Interviewer: The target is a DUF3343 domain-containing protein from Tissierellia: MNKYIVFHSTSLVFKSEKIIKDRNIDYKIIPTPKIYDQVYCGVCICIDEGNYNRVKKLLNDNYIEHYTG

The starting antibody Fv, with heavy (HC) and light (LC) chains each numbered sequentially, is: VH: QVKLVESGGGVVQPGRSLRLSCEASGFTDDTYADHWVRQAPGKGLEWVAVIIGSENIKYYADSVKGRFTISRDNSKNTVFMQMDSLRAEDTAVYYCHRILFGLDDIEDYWGQGTLVTVSS VL: DIQMTQSPSTLSASVGDRVTITCRASQFIWDELAWYQQKPGKAPKLLIYKASSLQSGVPSRFSGSGSETHFTLTISSLQPDDVATYYCQETKSVQVTFGQGTKVEIK

Structure prediction before any mutation:
Amino acid sequence: MNKYIVFHSTSLVFKSEKIIKDRNIDYKIIPTPKIYDQVYCGVCICIDEGNYNRVKKLLNDNYIEHYTG
Amino acid sequence: QVKLVESGGGVVQPGRSLRLSCEASGFTDDTYADHWVRQAPGKGLEWVAVIIGSENIKYYADSVKGRFTISRDNSKNTVFMQMDSLRAEDTAVYYCHRILFGLDDIEDYWGQGTLVTVSS
Amino acid sequence: DIQMTQSPSTLSASVGDRVTITCRASQFIWDELAWYQQKPGKAPKLLIYKASSLQSGVPSRFSGSGSETHFTLTISSLQPDDVATYYCQETKSVQVTFGQGTKVEIK
């Protein structure tokens, strides 16, 4: 099952992608689903459910502001 | 050691096509977006298109939608822009532009641009 | 889509003057704003990112401020080398929108 992590800017998406990729965690950059598309930027990160909590911890440890659904 | 080089500009008549290339060298990451930005003579900067991520997510300015196609060949470290149905208002210098975001810094890269002139 | 509006379009000042350029976003962009300098025949050069962070190698007379929808670029003491056109750019969206530019001239 896929989970989404959304960000308020593309710069945060790309910083997060670098952290995730450096740890060899599978991810995709996708268009932000419409249900999240209010103040957030138009792309987000899609993560398998099994990695979701690990990725959120990595982002928190690196002080990257993010939002989850 | 990191460098962007555009090519493929030229003079063409309205309705014709050109294909621009932007060759990237020295990059070890692929955690960025590649943009095309154009500047008409004596005018400001105008964003044209972007290609994002391994899924090649593409977005276009309204002024070029349906006529321009951005693409990427990762084996050649090259971003392309196919420009079809060219119009006089497409006359501009076309830059490729890449931003690489670090945690506390950024790296900002532009090519030197390639001129496209559309005239009858 | 985000629209970026710069003012003024053209600015003339004397060497040593304090110069301020403003940029307004049509929607909330947090601090996701960059400032560029462009000289004729050259690619743009990044001066400021994240509204107020000075890029490496840029003189300290350049500074940026603002957040949300209102942003300023300030040159504390205009130098001849600062004659250029300046652009703001929003960096929130996938479409990185530029302002229309401000041409700075010496009187």

Designer: Every structure and binding outcome here is computed, not measured.

Interviewer: The first trial is HC p.Tyr59Leu/LC p.Glu32Leu. The tyrosine grazes target Pro31, Gly42 and Val43, and the glutamate hydrogen-bonds to target Ser9 and Ser11. Is this variant predicted to be the better binder?

Designer: No, predicted far worse, so the starting design remains the reference. No reliable binding pose emerges. Leucine's side chain cannot hydrogen-bond to the serines, which may matter, but either mutation could be responsible.

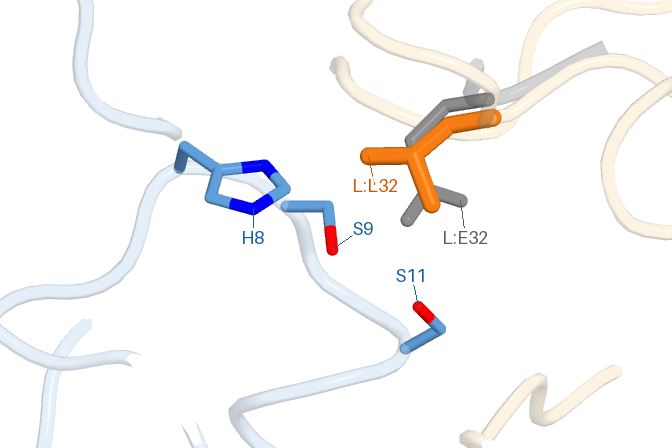
LC p.Glu32Leu is laid onto the reference pose near target His8, Ser9 and Ser11, with the old side chain gray, the new one orange and target residues blue. In every panel, a dashed line is a polar contact in that particular model; the text counts only contacts that most of the models share.

Interviewer: In HC p.Thr31Val/HC p.Ile57Val, the threonine only brushes target Glu17 and Lys21, while the isoleucine rests on target Ile29, Ile30 and Pro31. What's the predicted effect on binding?

Designer: Positive, and this becomes the reference. HC Val31 nestles against target Phe14, Glu17, Lys18 and Lys21. HC Val57 keeps target Ile30 and Pro31, while HC Phe101 leaves target Lys15. Trading a hydroxyl for a methyl plausibly improves packing on the helix, though neither mutation is tested alone.

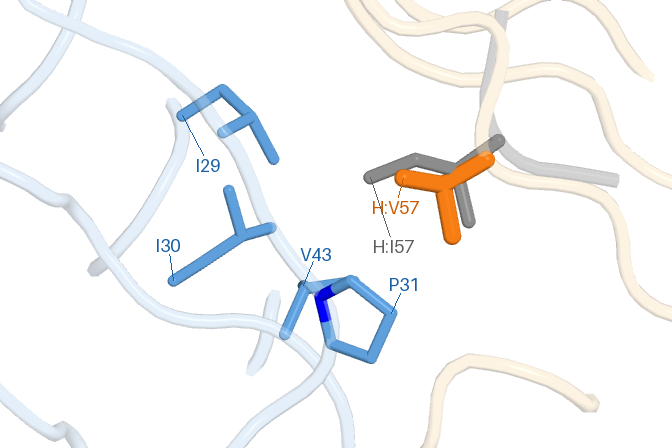
HC p.Ile57Val is shown with target Ile29, Ile30, Pro31 and Val43.

Interviewer: HC Asp30 salt-bridges target Lys18 and hydrogen-bonds through its backbone to target Lys21; HC Gly53 skims target Ile29. How would you classify HC p.Asp30Glu/HC p.Gly53Ser?

Designer: Affinity-reducing, as modelled. HC Glu30 keeps only the salt bridge, and HC Ser53 finds no lasting partner. HC Val57 also leaves target Ile30 and Pro31, so the added bulk may displace its loop.

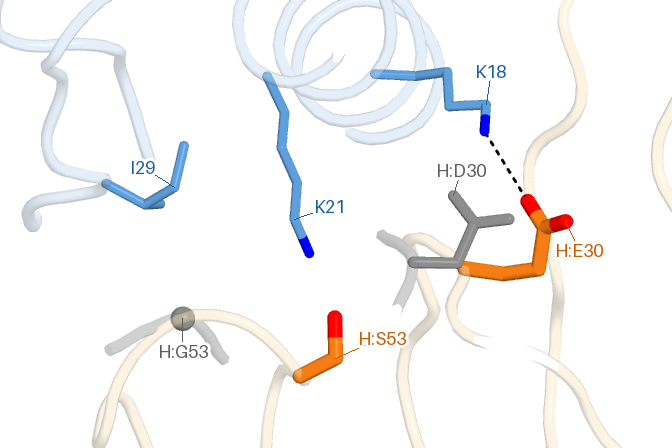
HC p.Asp30Glu/HC p.Gly53Ser is shown with target Lys18, Lys21 and Ile29.

Interviewer: HC p.Gly53Val/HC p.Tyr59Thr replaces that same glycine and the tyrosine, which now hydrogen-bonds to the backbone of target Gly42. Does the target get a stronger predicted partner?

Designer: No, a far weaker one. Neither new residue holds a contact, HC Val57 again leaves target Ile30 and Pro31, and LC Val94 leaves target Thr10. Threonine is probably too short for the tyrosine's bond, and the loop may need glycine's small size or flexibility.

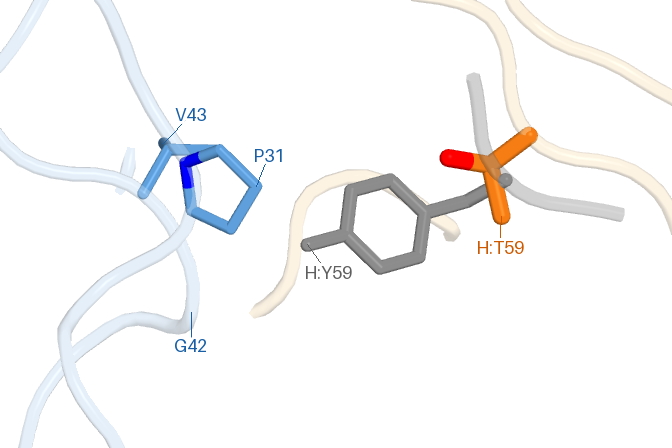
HC p.Tyr59Thr appears with target Pro31, Gly42 and Val43.

Interviewer: LC p.Glu32Asp/LC p.Thr91Leu changes the glutamate bonded to target Ser9 and Ser11, and a threonine whose backbone bonds to target Thr10. Is it predicted to bind better?

Designer: Yes, predicted better, and both mutations carry forward. LC Asp32 keeps both serine bonds. LC Leu91 keeps the bond to target Thr10 and adds a backbone-to-backbone one with target Ser11, while LC Trp30 and LC Lys92 gain contacts with target His8. Together, the mutations may seat the light-chain loops more snugly.

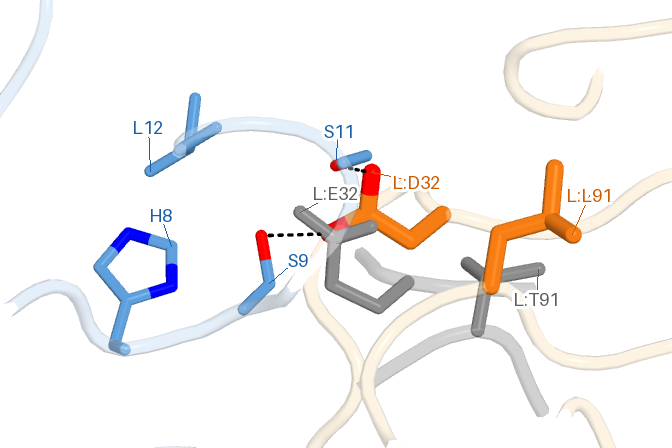
LC p.Glu32Asp/LC p.Thr91Leu appears with target His8, Ser9, Ser11 and Leu12.

Interviewer: HC Ile52 lies against target Phe14 and Ile29, and HC Val57 against target Ile30 and Pro31. What's the computed effect of HC p.Ile52Tyr/HC p.Val57Tyr?

Designer: Strongly negative. The antibody cannot be placed with confidence, so there are no new contacts to read. Two large rings may overfill a space that suits smaller aliphatic side chains.

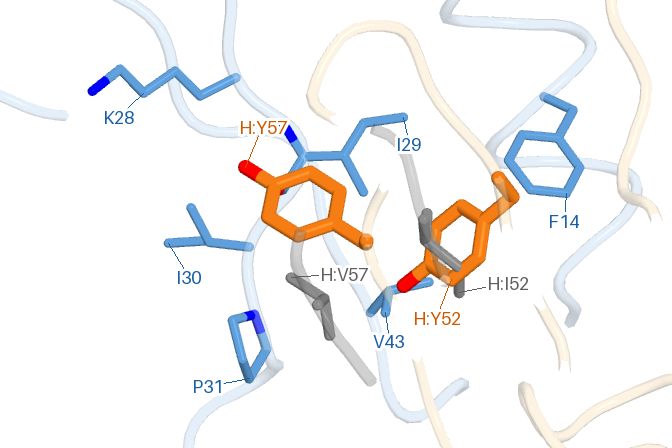
HC p.Ile52Tyr/HC p.Val57Tyr is drawn with target Phe14, Lys28, Ile29, Ile30, Pro31 and Val43.

Interviewer: HC p.Tyr59Thr/LC p.Asp32Ile replaces the tyrosine bonded to target Gly42 and the aspartate bonded to target Ser9 and Ser11. Is it expected to enhance affinity, reduce it or be neutral?

Designer: To reduce it greatly, and the pose is uncertain. As in the first trial, the likely cost is removing hydrogen-bonding partners at two sites at once.

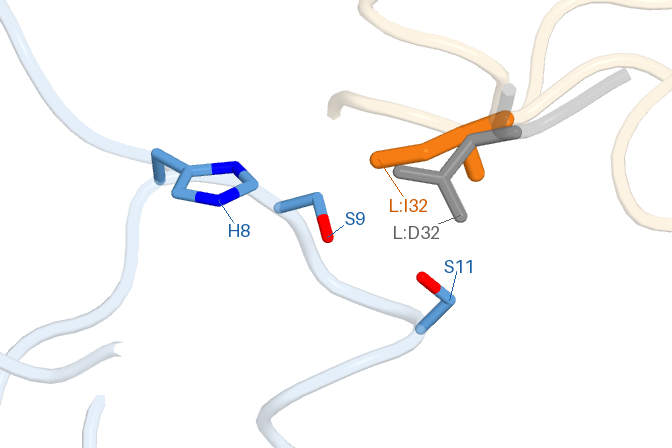
LC p.Asp32Ile is laid onto the reference pose near target His8, Ser9 and Ser11.

Interviewer: HC Ala33 touches target Phe14, and HC Val57 still covers target Ile30 and Pro31. Does HC p.Ala33Met/HC p.Val57Met make a stronger partner than the reference?

Designer: No, a much weaker one is predicted. HC Met33 additionally reaches target Thr10, and HC Met57 adds target Ile29 and Val43. But HC Tyr59 loses its bond to target Gly42, and LC Leu91 and LC Val94 lose contacts with target Thr10. The longer side chains seem to gain packing at their neighbours' expense.

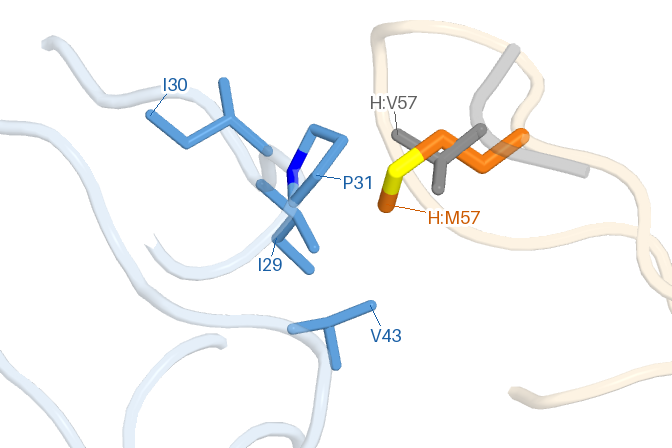
HC p.Val57Met is shown with target Ile29, Ile30, Pro31 and Val43.

Interviewer: HC p.Tyr59Arg/LC p.Leu91Val changes the partner of target Gly42 and the leucine whose backbone bonds to target Thr10 and Ser11. Is this the better predicted binder?

Designer: No, predicted far worse. HC Arg59 merely grazes target Pro31 and Gly42, and LC Val91 only skims target Thr10 and Ser11. The hydrogen bonds at both positions disappear, suggesting that even backbone bonds depend on how side chains position a loop.

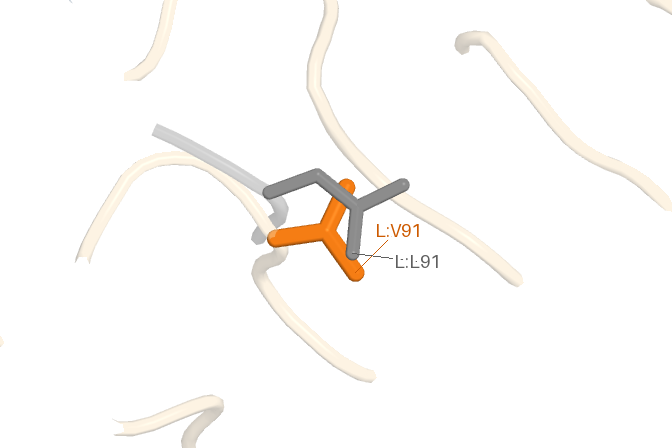
LC p.Leu91Val is shown with no target residue near enough to draw.

Interviewer: In HC p.Ala33Thr/LC p.Lys92His, the alanine touches target Phe14. The lysine leans on target His8 and Ser9 and bonds through its backbone to target Thr10. What's the modelled effect?

Designer: Positive, making this the reference. Both positions keep those partners, and LC His92 now hydrogen-bonds to the backbone of target His8. HC Asp30 gains bonds to target Lys18 and Lys21, although some contacts with target Thr10 and Ser11 fade elsewhere. The polar gains may outweigh those losses, but the credit belongs to the pair.

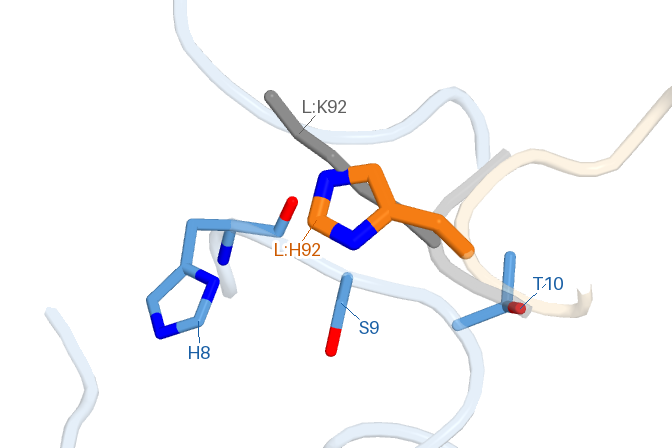
LC p.Lys92His appears with target His8, Ser9 and Thr10.

Interviewer: HC Asp29 salt-bridges target Lys21, and HC Thr33 meets target Phe14. How would you classify HC p.Asp29Phe/HC p.Thr33Ala?

Designer: Sharply affinity-reducing, by prediction. HC Ala33 still meets target Phe14, but HC Phe29 hardly reaches target Lys21. HC Asp30 loses its lysine bonds, and LC Lys50 comes near the like-charged target Lys15. Since alanine serves in earlier references, I suspect the lost charge pairing most.

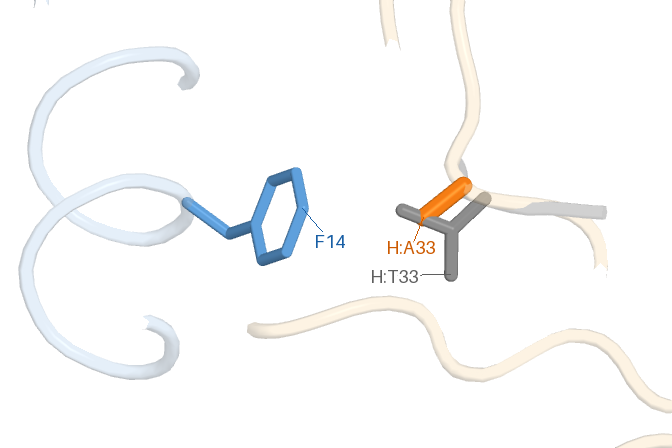
HC p.Thr33Ala is drawn with target Phe14.

Interviewer: HC Val31 sits against target Phe14, Glu17 and Lys18, and HC Asp104 salt-bridges target Lys15. Does HC p.Val31Ile/HC p.Asp104Leu give a stronger predicted partner?

Designer: No, a weaker one. HC Ile31 adds target Lys21, but HC Leu104 makes no stable contact, and HC Asp29 loses its bridge to target Lys21. Extra packing apparently fails to repay the lost salt bridges.

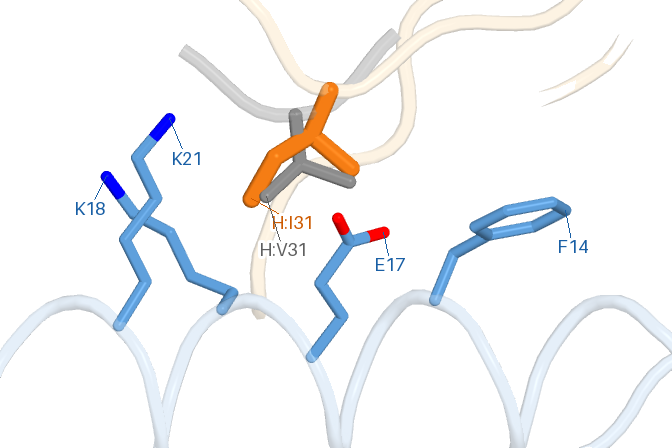
HC p.Val31Ile is shown with target Phe14, Glu17, Lys18 and Lys21.

Interviewer: HC Tyr59 still bonds to target Gly42, and LC Asp32 now bonds only to target Ser11. Is HC p.Tyr59Thr/LC p.Asp32Glu predicted to bind better?

Designer: No, predicted worse. HC Thr59 has no steady partner, and LC Glu32 bonds to target Ser9 instead. The drop is milder than when isoleucine accompanies this threonine, which suggests that keeping the acid helps, though the references differ.

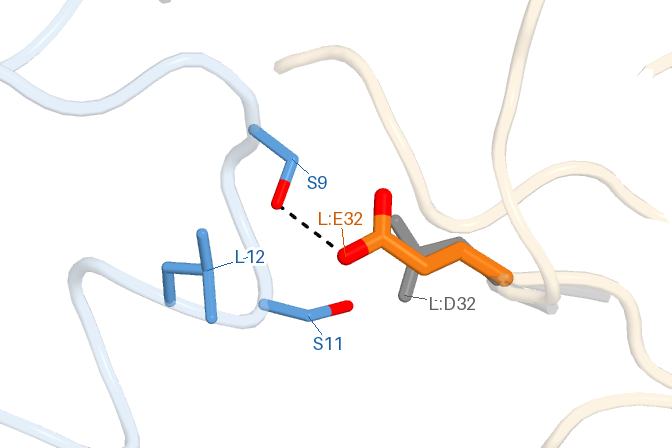
LC p.Asp32Glu appears with target Ser9, Ser11 and Leu12.

Interviewer: LC Trp30 rests on target His8, while LC Gln95 has no consistent target contact. What's the predicted effect of LC p.Trp30Gly/LC p.Gln95Ser?

Designer: Positive, so it becomes the reference. Neither new residue steadily engages the target, and the contacts don't explain the gain.

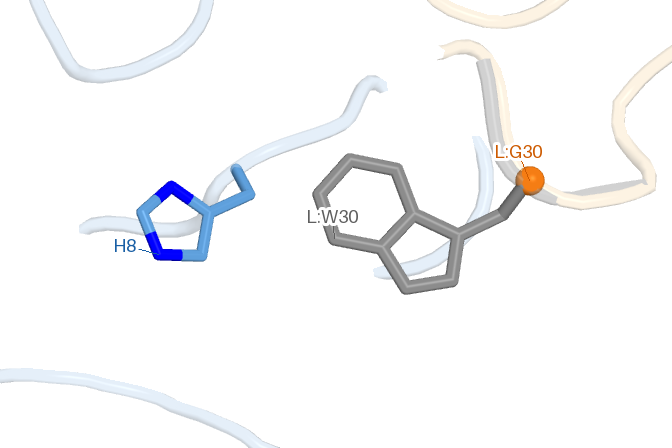
LC p.Trp30Gly is drawn with target His8.

Interviewer: HC Ile52 lies against target Phe14, and LC Ser93 just brushes target Thr10. How would you classify HC p.Ile52Val/LC p.Ser93Tyr?

Designer: Affinity-reducing, as computed. HC Val52 keeps target Phe14, and LC Tyr93 and the LC Val94 backbone engage target Cys41. However, HC Asp29 loses its salt bridge and LC His92 loses a bond to target Thr10, perhaps because the antibody shifts toward the new contact.

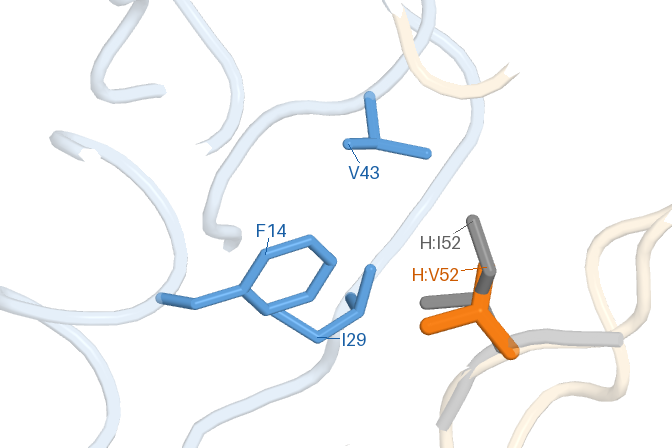
HC p.Ile52Val is shown with target Phe14, Ile29 and Val43.

Interviewer: Which design comes out best overall?

Designer: The one carrying HC p.Thr31Val/p.Ala33Thr/p.Ile57Val and LC p.Trp30Gly/p.Glu32Asp/p.Thr91Leu/p.Lys92His/p.Gln95Ser. Its modelled interface is confident, and it is predicted to bind far better than the start.

Its sequence is: VH: QVKLVESGGGVVQPGRSLRLSCEASGFTDDVYTDHWVRQAPGKGLEWVAVIIGSENVKYYADSVKGRFTISRDNSKNTVFMQMDSLRAEDTAVYYCHRILFGLDDIEDYWGQGTLVTVSS VL: DIQMTQSPSTLSASVGDRVTITCRASQFIGDDLAWYQQKPGKAPKLLIYKASSLQSGVPSRFSGSGSETHFTLTISSLQPDDVATYYCQELHSVSVTFGQGTKVEIK

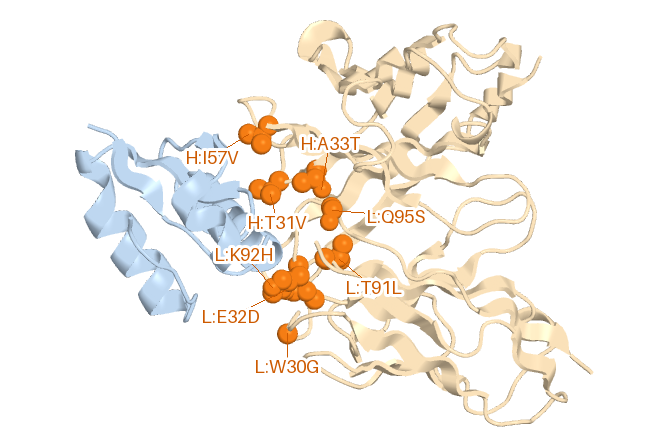
The final complex shows the target in pale blue and the binder in pale orange, with side chains that differ from the start as orange spheres.

Interviewer: What does this target want from a binder?

Designer: The predictions favor acids facing its helical lysines: HC Asp29, Asp30 and Asp104 pair with target Lys21, Lys18 and Lys15, respectively. They favor close packing around target Phe14, supplied by HC Val31, Thr33, Ile52 and Phe101, and a compact HC Val57 on target Ile30 and Pro31.

They also favor hydrogen bonds from HC Tyr59 to the backbone of target Gly42, and from LC Asp32, LC His92 and the LC Leu91 backbone to the target stretch from His8 to Ser11.

Because the mutations come in pairs, individual blame is uncertain. Still, the predictions argue against replacing HC Tyr59 or HC Gly53, putting bulky residues at HC position 57, or trading interface acids for hydrophobic side chains. Added packing tends not to pay when it displaces established salt bridges and hydrogen bonds.